# Nanobody mutations at the interface with a DUF427 domain-containing protein

Target, a DUF427 domain-containing protein: MKAIWNDVVIAESNDTVEVEGNHYFPFDSIKQEYFKKTDLTTFCGWKGMANYYSVNVNGKINKDCAWYYAKPNDAASKIKGMVAFWNGIKIK

Starting nanobody (VHH): QVQLVETGGGLVQPGGSLRLSCTASGFTSDNYIDNWVRQAPGKGLEWLSGINSDGSRTYYVDSVKGRFTISRDNAKNTLYLQMNSLQPDDTAVYFCAREVYDEGHTAKAEHYWGQGTQVTVSS

In silico complex, binder last:
């Protein structure tokens, strides 16, 4: 499975986990040079607090387009540190 | 127009049981998770349990597993929390909350809250 922004593969893995229709990529499968942590947080009751990345590929920035749970609640422990995408990131 | 109303709180002795109810009205989305959250005196909010809209998945914080059971009856638009083996440190205001999601971004929801119901566990 691949995540794509600005025609570049920014994550690729056969070990994604699907939760609530979102595909979570292992952290070691992302191309970290394109990712920058932001200060956005959001909250989901059963998963916990999400932290975000923006993605920059060749100067095209997608702000807050990726999230992860650094310290998920126990019910969501299987996606700890894994990265999911929204906001126009293509998943193939 | 949307509303969540909790009932079933009260005073109970240690070891006792209560069943909380939360009736939902005015909501139009089926893409949500319902939750029970409590706030003890002088403390922050503590998430306890969640259930998805068709009731097929339930979630618990470890500290209440085996004592608390979340359920729902969609014919009545009602969420329940069965609380057994109650102890004084379960004393709190209990809230039901609905998290309504957009498709594709399940890390962010609109949050809706009831007014809360008091549970007091005292000998």
């Amino acid at each position: 499975m691949k995540a794509i922004w600005n025609d570049v593969v920014i994550a690729e893995s056969n070990d994604t986990v699907e939760v609530e229709g979102n595909h979570y990529f292992p952290f070691d499968s992302i191309k970290q040079e394109y990712f920058k942590k932001t200060d956005l947080t959001t909250f989901c009751g059963w998963k916990g607090m999400a932290n975000y990345y923006s993605v920059n590929v060749n100067g095209k920035i997608n702000k807050d387009c990726a999230w992860y749970y650094a310290k998920p609640n126990d019910a969501a422990s299987k996606i700890k540190g894994m990265v999911a995408f929204w906001n126009g990131i293509k998943i193939k | 127009q949307v509303q969540l109303v909790e009932t079933g709180g009260g005073l109970v002795q240690p070891g006792g049981s209560l069943r909380l109810s939360c009736t939902a009205s005015g909501f139009t989305s089926d893409n949500y998770i319902d939750n029970w959250v409590r706030q003890a005196p002088g403390k922050g909010l503590e998430w306890l349990s969640g259930i998805n809209s068709d009731g097929s998945r339930t979630y618990y914080v470890d500290s209440v597993k085996g004592r608390f059971t979340i359920s729902r009856d969609n014919a009545k638009n009602t969420l329940y929390l069965q609380m057994n083996s109650l102890q004084p440190d379960d004393t709190a205001v209990y809230f039901c909350a609905r998290e309504v999601y957009d498709e594709g971004h399940t890390a962010k929801a609109e949050h809706y809250w009831g007014q809360g119901t008091q549970v007091t566990v005292s000998s």

The target site combines strand residues, including Asn22, Thr42, Phe43, Cys44, Lys47, Tyr52 and Trp67, with loop residues such as Glu20, Gly45, Trp46 and Trp86. In the starting nanobody, framework Trp47 and CDR2 Tyr59 rest against target Trp46, while CDR3 supplies most other contacts through Glu99 and residues 104 to 108. Numbering is sequential along each chain and follows no antibody scheme.

All binding outcomes here are computed from predicted structures, and nothing is measured. Each mutant is compared with its parent, the best design up to that point, and all mutations are in the nanobody.

## 1. Y59F and T106V

Together, Y59F and T106V are predicted to destabilize the complex severely. Each removes a hydroxyl group. In the parent, Tyr59 lies against target Trp46, while Thr106 hydrogen-bonds to target Asn22 through both side chain and backbone. Valine cannot make the side-chain bond, a plausible cost, but the mutant has no reliable bound structure to confirm this.

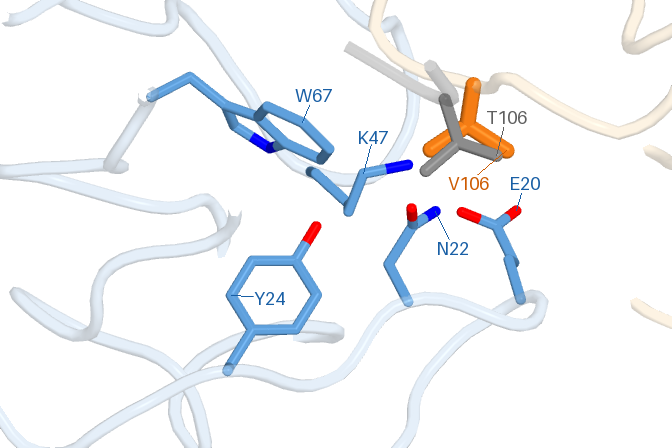
T106V near target Glu20, Asn22 and Lys47, with the old side chain gray, the new one orange and target residues blue. Here and below, any dashes link polar atoms that lie close in one sampled model; only those that persist from model to model count as bonds in the text.

## 2. K108G

The K108G mutant is predicted to bind more tightly and becomes the parent. Lys108 rests against target Thr42, whereas glycine only grazes target Thr42 and Tyr52, and the backbone bond from binder Thr106 to target Lys47 disappears. These contacts do not explain the gain. Glycine may relieve crowding or allow CDR3 a more favorable shape.

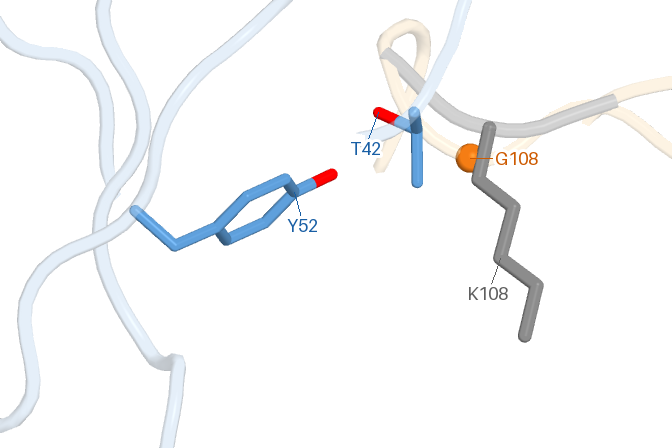
K108G beside target Thr42 and Tyr52.

## 3. D102W and H105N

Combining D102W with H105N is predicted to stabilize the complex, and both are carried forward. Asp102 has no lasting contact, but the broad tryptophan ring reaches target Thr42 and Trp86. Asn105 keeps histidine's hydrogen bond to target Tyr52 and its contacts with target Trp67 and Trp86, giving up only the packing against the tyrosine.

Elsewhere, binder Tyr101 now touches and hydrogen-bonds to target Glu20, and Thr106 regains its backbone bond to target Lys47. Added aromatic surface is a reasonable explanation, although the two mutations' contributions cannot be separated.

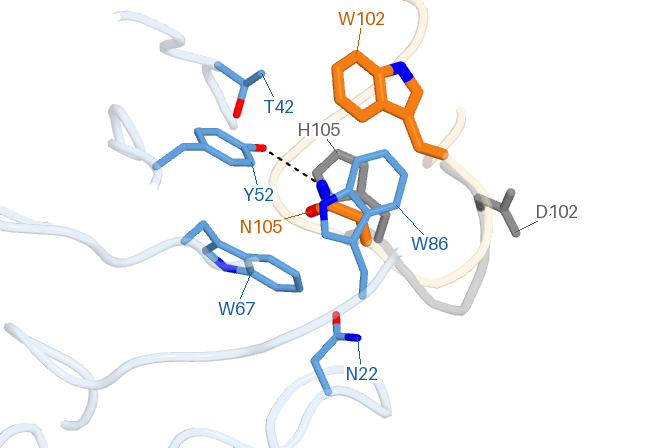
D102W and H105N among target Thr42, Tyr52, Trp67 and Trp86.

## 4. W102P and G108L

With W102P and G108L, the nanobody is predicted to bind far more weakly. Proline loses the tryptophan's contacts with target Thr42 and Trp86, though Leu108 now reaches the latter. Binder Tyr101 also leaves target Glu20, and binder Ile33 loses a contact with target Trp46. Both substitutions restrict the backbone, so a change in loop shape may add to the loss of the ring.

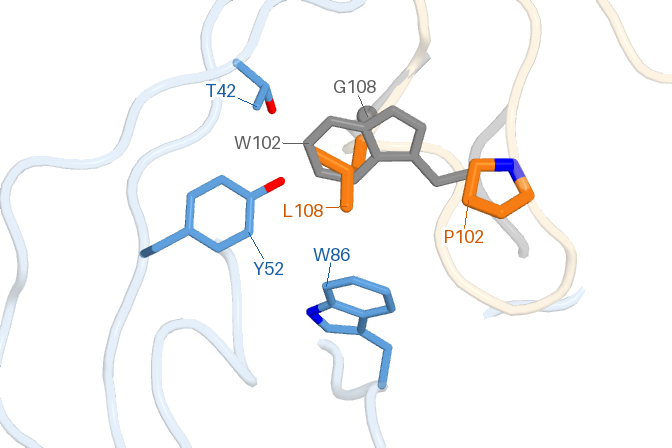
W102P and G108L with target Thr42, Tyr52 and Trp86.

## 5. Y59D and N105Q

The pair Y59D and N105Q is predicted to destabilize the complex greatly, leaving its bound arrangement uncertain. Aspartate puts a charge where an aromatic ring met target Trp46. Glutamine keeps the amide of Asn105 but extends it by a carbon, which could misalign the bond to target Tyr52. Either change could be responsible.

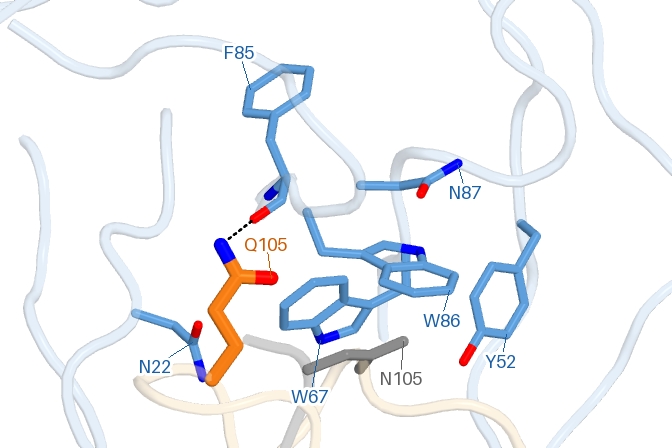
N105Q amid target Asn22, Tyr52, Trp67 and Trp86.

## 6. W102P and N105H

Pairing W102P with N105H gives a mutant predicted to bind much more weakly. The restored histidine bonds to target Tyr52 and contacts target Trp67 and Trp86, as it does in the starting design. Pro102 makes no lasting contact, and the links from binder Tyr101 and Ile33 to the target vanish as in mutant 4. The shared pattern points toward proline, without isolating it.

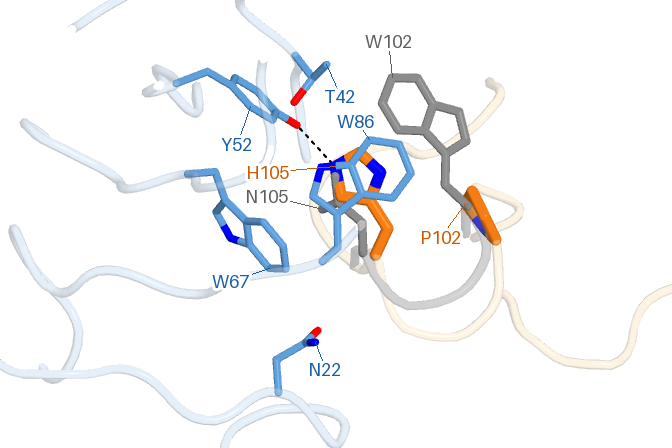
W102P and N105H near target Thr42, Tyr52, Trp67 and Trp86.

## 7. Y59V and W102A

Y59V and W102A are jointly predicted to destabilize the complex by a wide margin. No dependable structure emerges. Small aliphatic groups replace the rings that meet target Trp46 on one side and target Thr42 and Trp86 on the other, and they probably cannot cover the same surface.

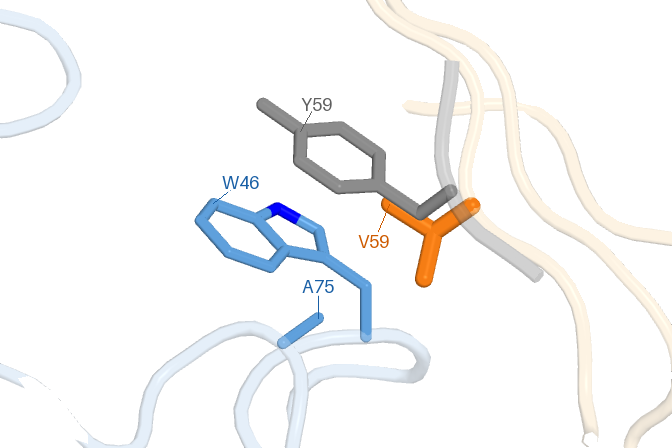
Y59V beside target Trp46 and Ala75.

## 8. G104R and N105D

A mutant carrying G104R and N105D is predicted to bind far more weakly, and its placement is unresolved. In the parent, the Gly104 backbone bonds to target Asn22, and Asn105 sits against target Trp67 and Trp86. Aspartate has nearly the shape of asparagine, but burying its charge beside those rings may be costly. The bulky arginine could also disturb the loop.

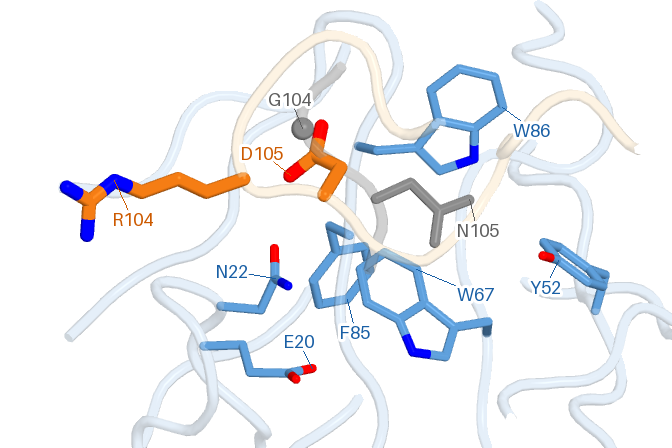
G104R and N105D with target Asn22, Tyr52, Trp67 and Trp86.

## 9. T106W and A107V

Introducing T106W and A107V is predicted to destabilize the complex strongly. In the parent, Thr106 bonds to target Asn22 and Lys47, while Ala107 touches target Trp67 and makes a backbone bond to target Thr42. Backbone held this close to the target may leave little room for larger side chains, though the mutant's structure is too uncertain to show a clash.

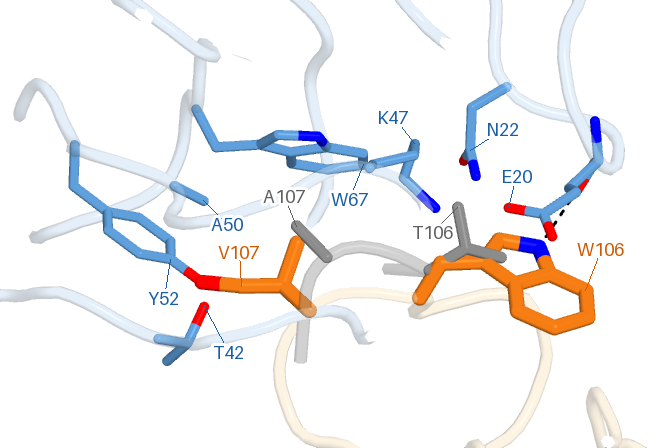
T106W and A107V near target Asn22, Thr42, Lys47 and Trp67.

## 10. Y101K and G104N

With Y101K and G104N, the nanobody is predicted to bind more tightly, and this mutant becomes the parent. Lys101 gives up tyrosine's contacts with target Glu20 and lies near the like-charged target Lys47. Asn104 keeps glycine's backbone bond to target Asn22. Binder Thr106 gains a hydrogen bond to target Glu20, while Ile33 leaves target Trp46.

The mutated residues' own contacts do not account for the improvement. An indirect benefit through Thr106 is possible, but neither mutation can be credited alone.

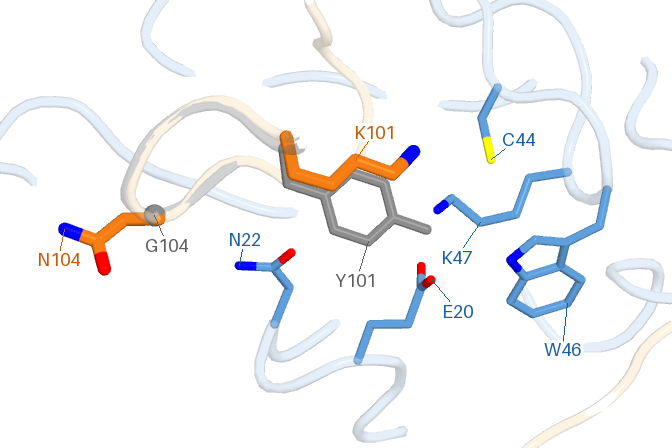
Y101K and G104N near target Glu20, Asn22, Trp46 and Lys47.

## 11. G108V

On its own, G108V is predicted to destabilize the complex sharply. Valine settles against target Thr42, which glycine only brushes, and binder Trp102 loses its contact with that threonine. The return of binder Ile33 to target Trp46 does not compensate. Taken with K108G, this suggests that a side chain here competes for space or disfavors the loop's preferred shape.

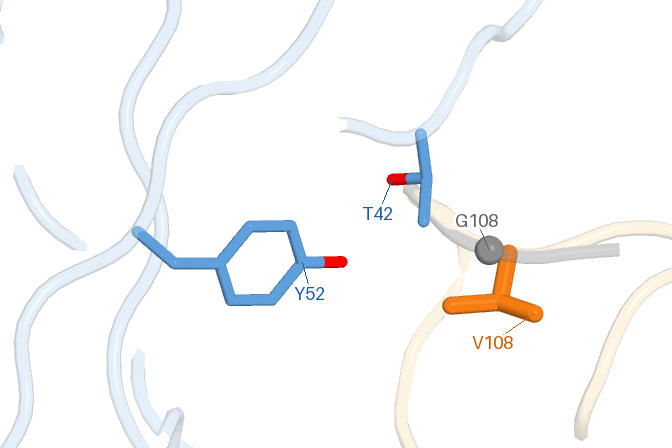
G108V beside target Thr42 and Tyr52.

## 12. E103G and N105H

The mutant with E103G and N105H is predicted to bind much more weakly. Glycine removes only a glancing contact with target Trp86, and histidine keeps asparagine's partners while adding packing against target Tyr52. However, binder Trp102 separates from target Trp86, and Thr106 loses its bond to target Glu20 and its backbone bond to target Asn22, despite gaining other contacts. One or both mutations appear to unsettle their neighbors.

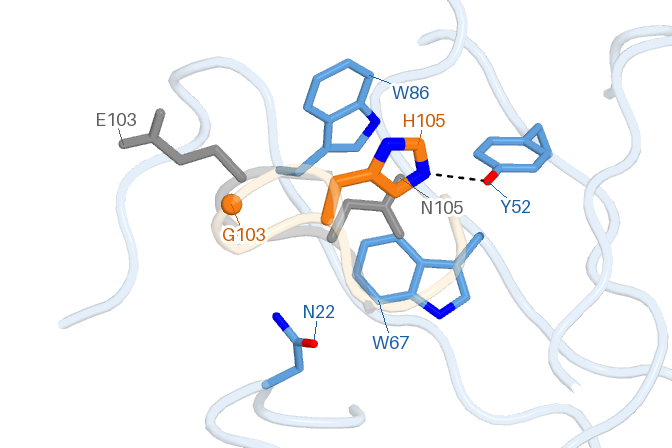
E103G and N105H with target Asn22, Tyr52, Trp67 and Trp86.

## 13. N104G and N105H

N104G and N105H restore two starting residues and are predicted to destabilize the complex greatly. Binder positions 104 and 106 both lose their backbone bonds to target Asn22. His105 still lies against target Tyr52, Trp67 and Trp86 but makes no hydrogen bond to the tyrosine. The starting design has all these bonds, so the effect of this pair seems to depend on the surrounding loop.

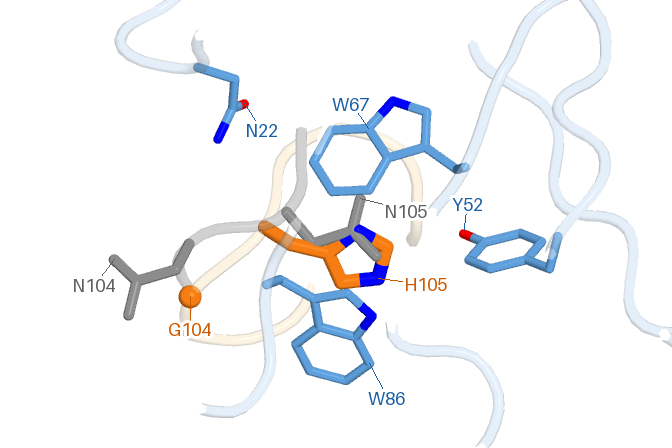
N104G and N105H near target Asn22, Tyr52, Trp67 and Trp86.

## 14. N104S and G108E

After N104S and G108E, the nanobody is predicted to bind far more weakly, with no trustworthy placement on the target. Serine could in principle retain the backbone bond from Asn104 to target Asn22. Glutamate adds bulk and charge near target Thr42 and Tyr52, and the G108V result makes it the likelier cause, though this remains an inference.

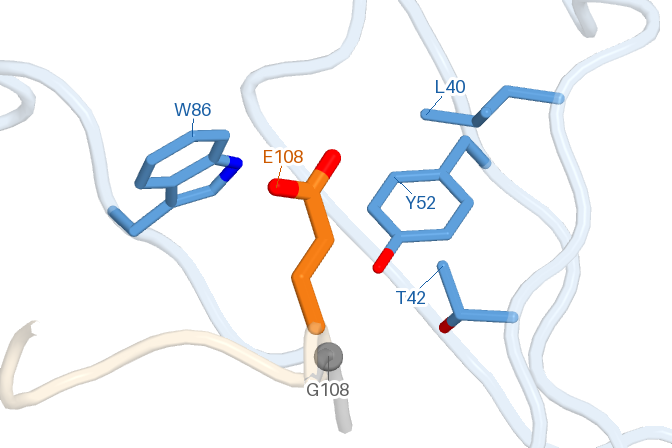
G108E among target Leu40, Thr42, Tyr52 and Trp86.

## 15. N105R

The single mutation N105R is predicted to destabilize the complex severely. Arginine loses the hydrogen bond to target Tyr52 and only skims target Gly21, Asn22, Trp67, Trp86 and Ile91. Binder Asn104 also loses its bond to target Asn22, and Thr106 leaves target Glu20. The long, charged side chain apparently fits poorly in a niche that suits a compact amide.

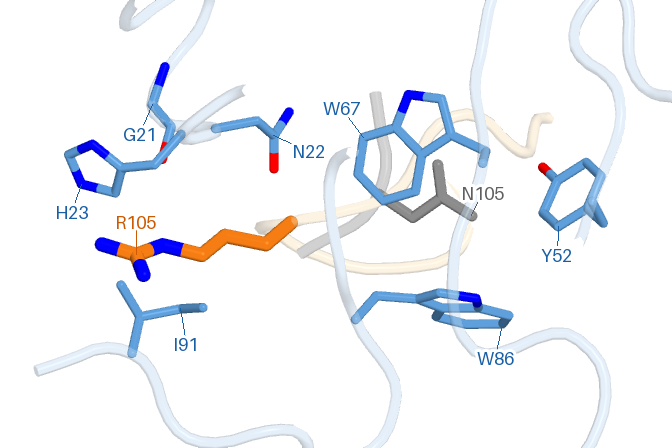
N105R amid target Gly21, Asn22, Tyr52, Trp67, Trp86 and Ile91.

## 16. N104M

The N104M mutant is predicted to bind more weakly, though the drop is smaller than for N105R. The backbone bond to target Asn22 disappears, and methionine finds no lasting contact in its place. Glycine and asparagine can each support that bond, and both readily adopt turn conformations, so backbone geometry may be what matters here.

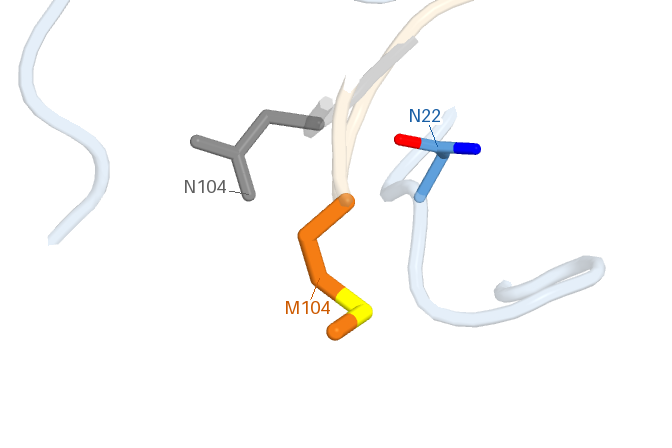
N104M beside target Asn22.

## 17. W102P and T106S

W102P combined with T106S is predicted to destabilize the complex strongly, and the new contacts cannot be assigned. Proline again removes the ring that meets target Thr42 and Trp86. Serine retains a hydroxyl for target Glu20 and Asn22 but lacks threonine's methyl group. Since the earlier Pro102 mutants also fare badly, this says little about serine itself.

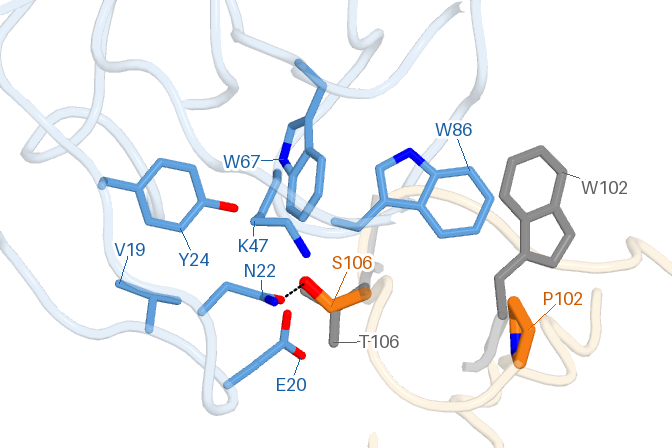
W102P and T106S with target Glu20, Asn22, Lys47 and Trp86.

## 18. T106V and G108E

Carrying T106V and G108E, the nanobody is predicted to bind much more weakly and adopts no well-defined bound position. Valine matches threonine's shape but cannot form its side-chain bonds to target Glu20 and Asn22, while glutamate may crowd the space by target Thr42. Each mutation appears in an earlier unfavorable pair, and neither is tested alone.

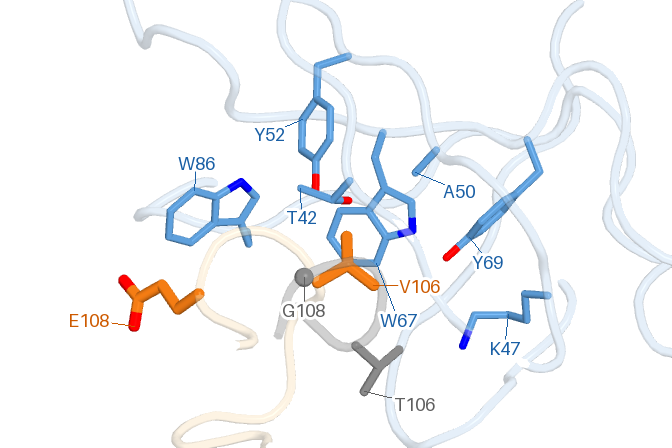
T106V and G108E near target Thr42, Lys47, Tyr52 and Trp67.

## The final design and what the target favors

The best design is mutant 10: QVQLVETGGGLVQPGGSLRLSCTASGFTSDNYIDNWVRQAPGKGLEWLSGINSDGSRTYYVDSVKGRFTISRDNAKNTLYLQMNSLQPDDTAVYFCAREVKWENNTAGAEHYWGQGTQVTVSS

It carries Y101K, D102W, G104N, H105N and K108G, and is predicted to bind far more tightly than the starting nanobody, with an interface modelled with confidence.

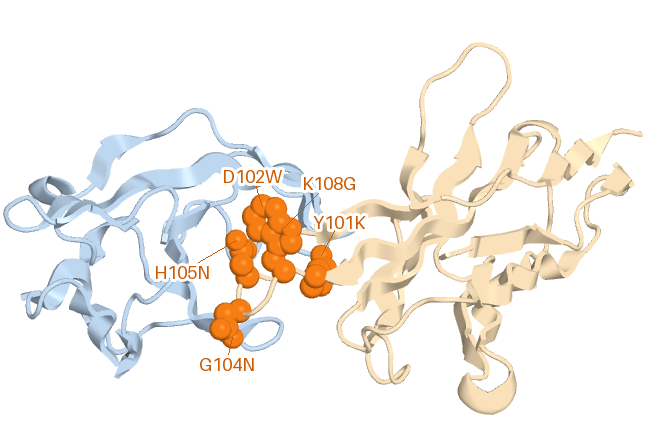
The final complex, with the target pale blue, the nanobody pale orange and side chains that differ from the start as orange spheres.

The predictions favor a CDR3 that combines aromatic packing with compact polar residues. Position 102 suits a large ring against target Thr42 and Trp86. Position 104 suits asparagine, with its backbone bonded to target Asn22, and position 105 a short neutral amide that bonds to target Tyr52 beside target Trp67 and Trp86. Threonine at 106 links target Glu20, Asn22 and Lys47, followed by a small alanine at 107 and glycine at 108. Single mutations support the preferences at 104, 105 and 108, while the others, including lysine at 101, rest on paired changes.

Around this segment, the favored design keeps aromatic Trp47 and Tyr59 against target Trp46, with Glu99 and His111 bonded to the backbones of target Gly45 and Phe43, respectively. Of these binder positions, only 59 is varied.

The predictions disfavor bulk at 108, arginine at 105 and methionine at 104. Less directly, they argue against removing the rings at 59 and 102, replacing Asn105 even with similar residues, or stripping the hydroxyl from 106. They also caution against adding a contact at the expense of those its neighbors already make.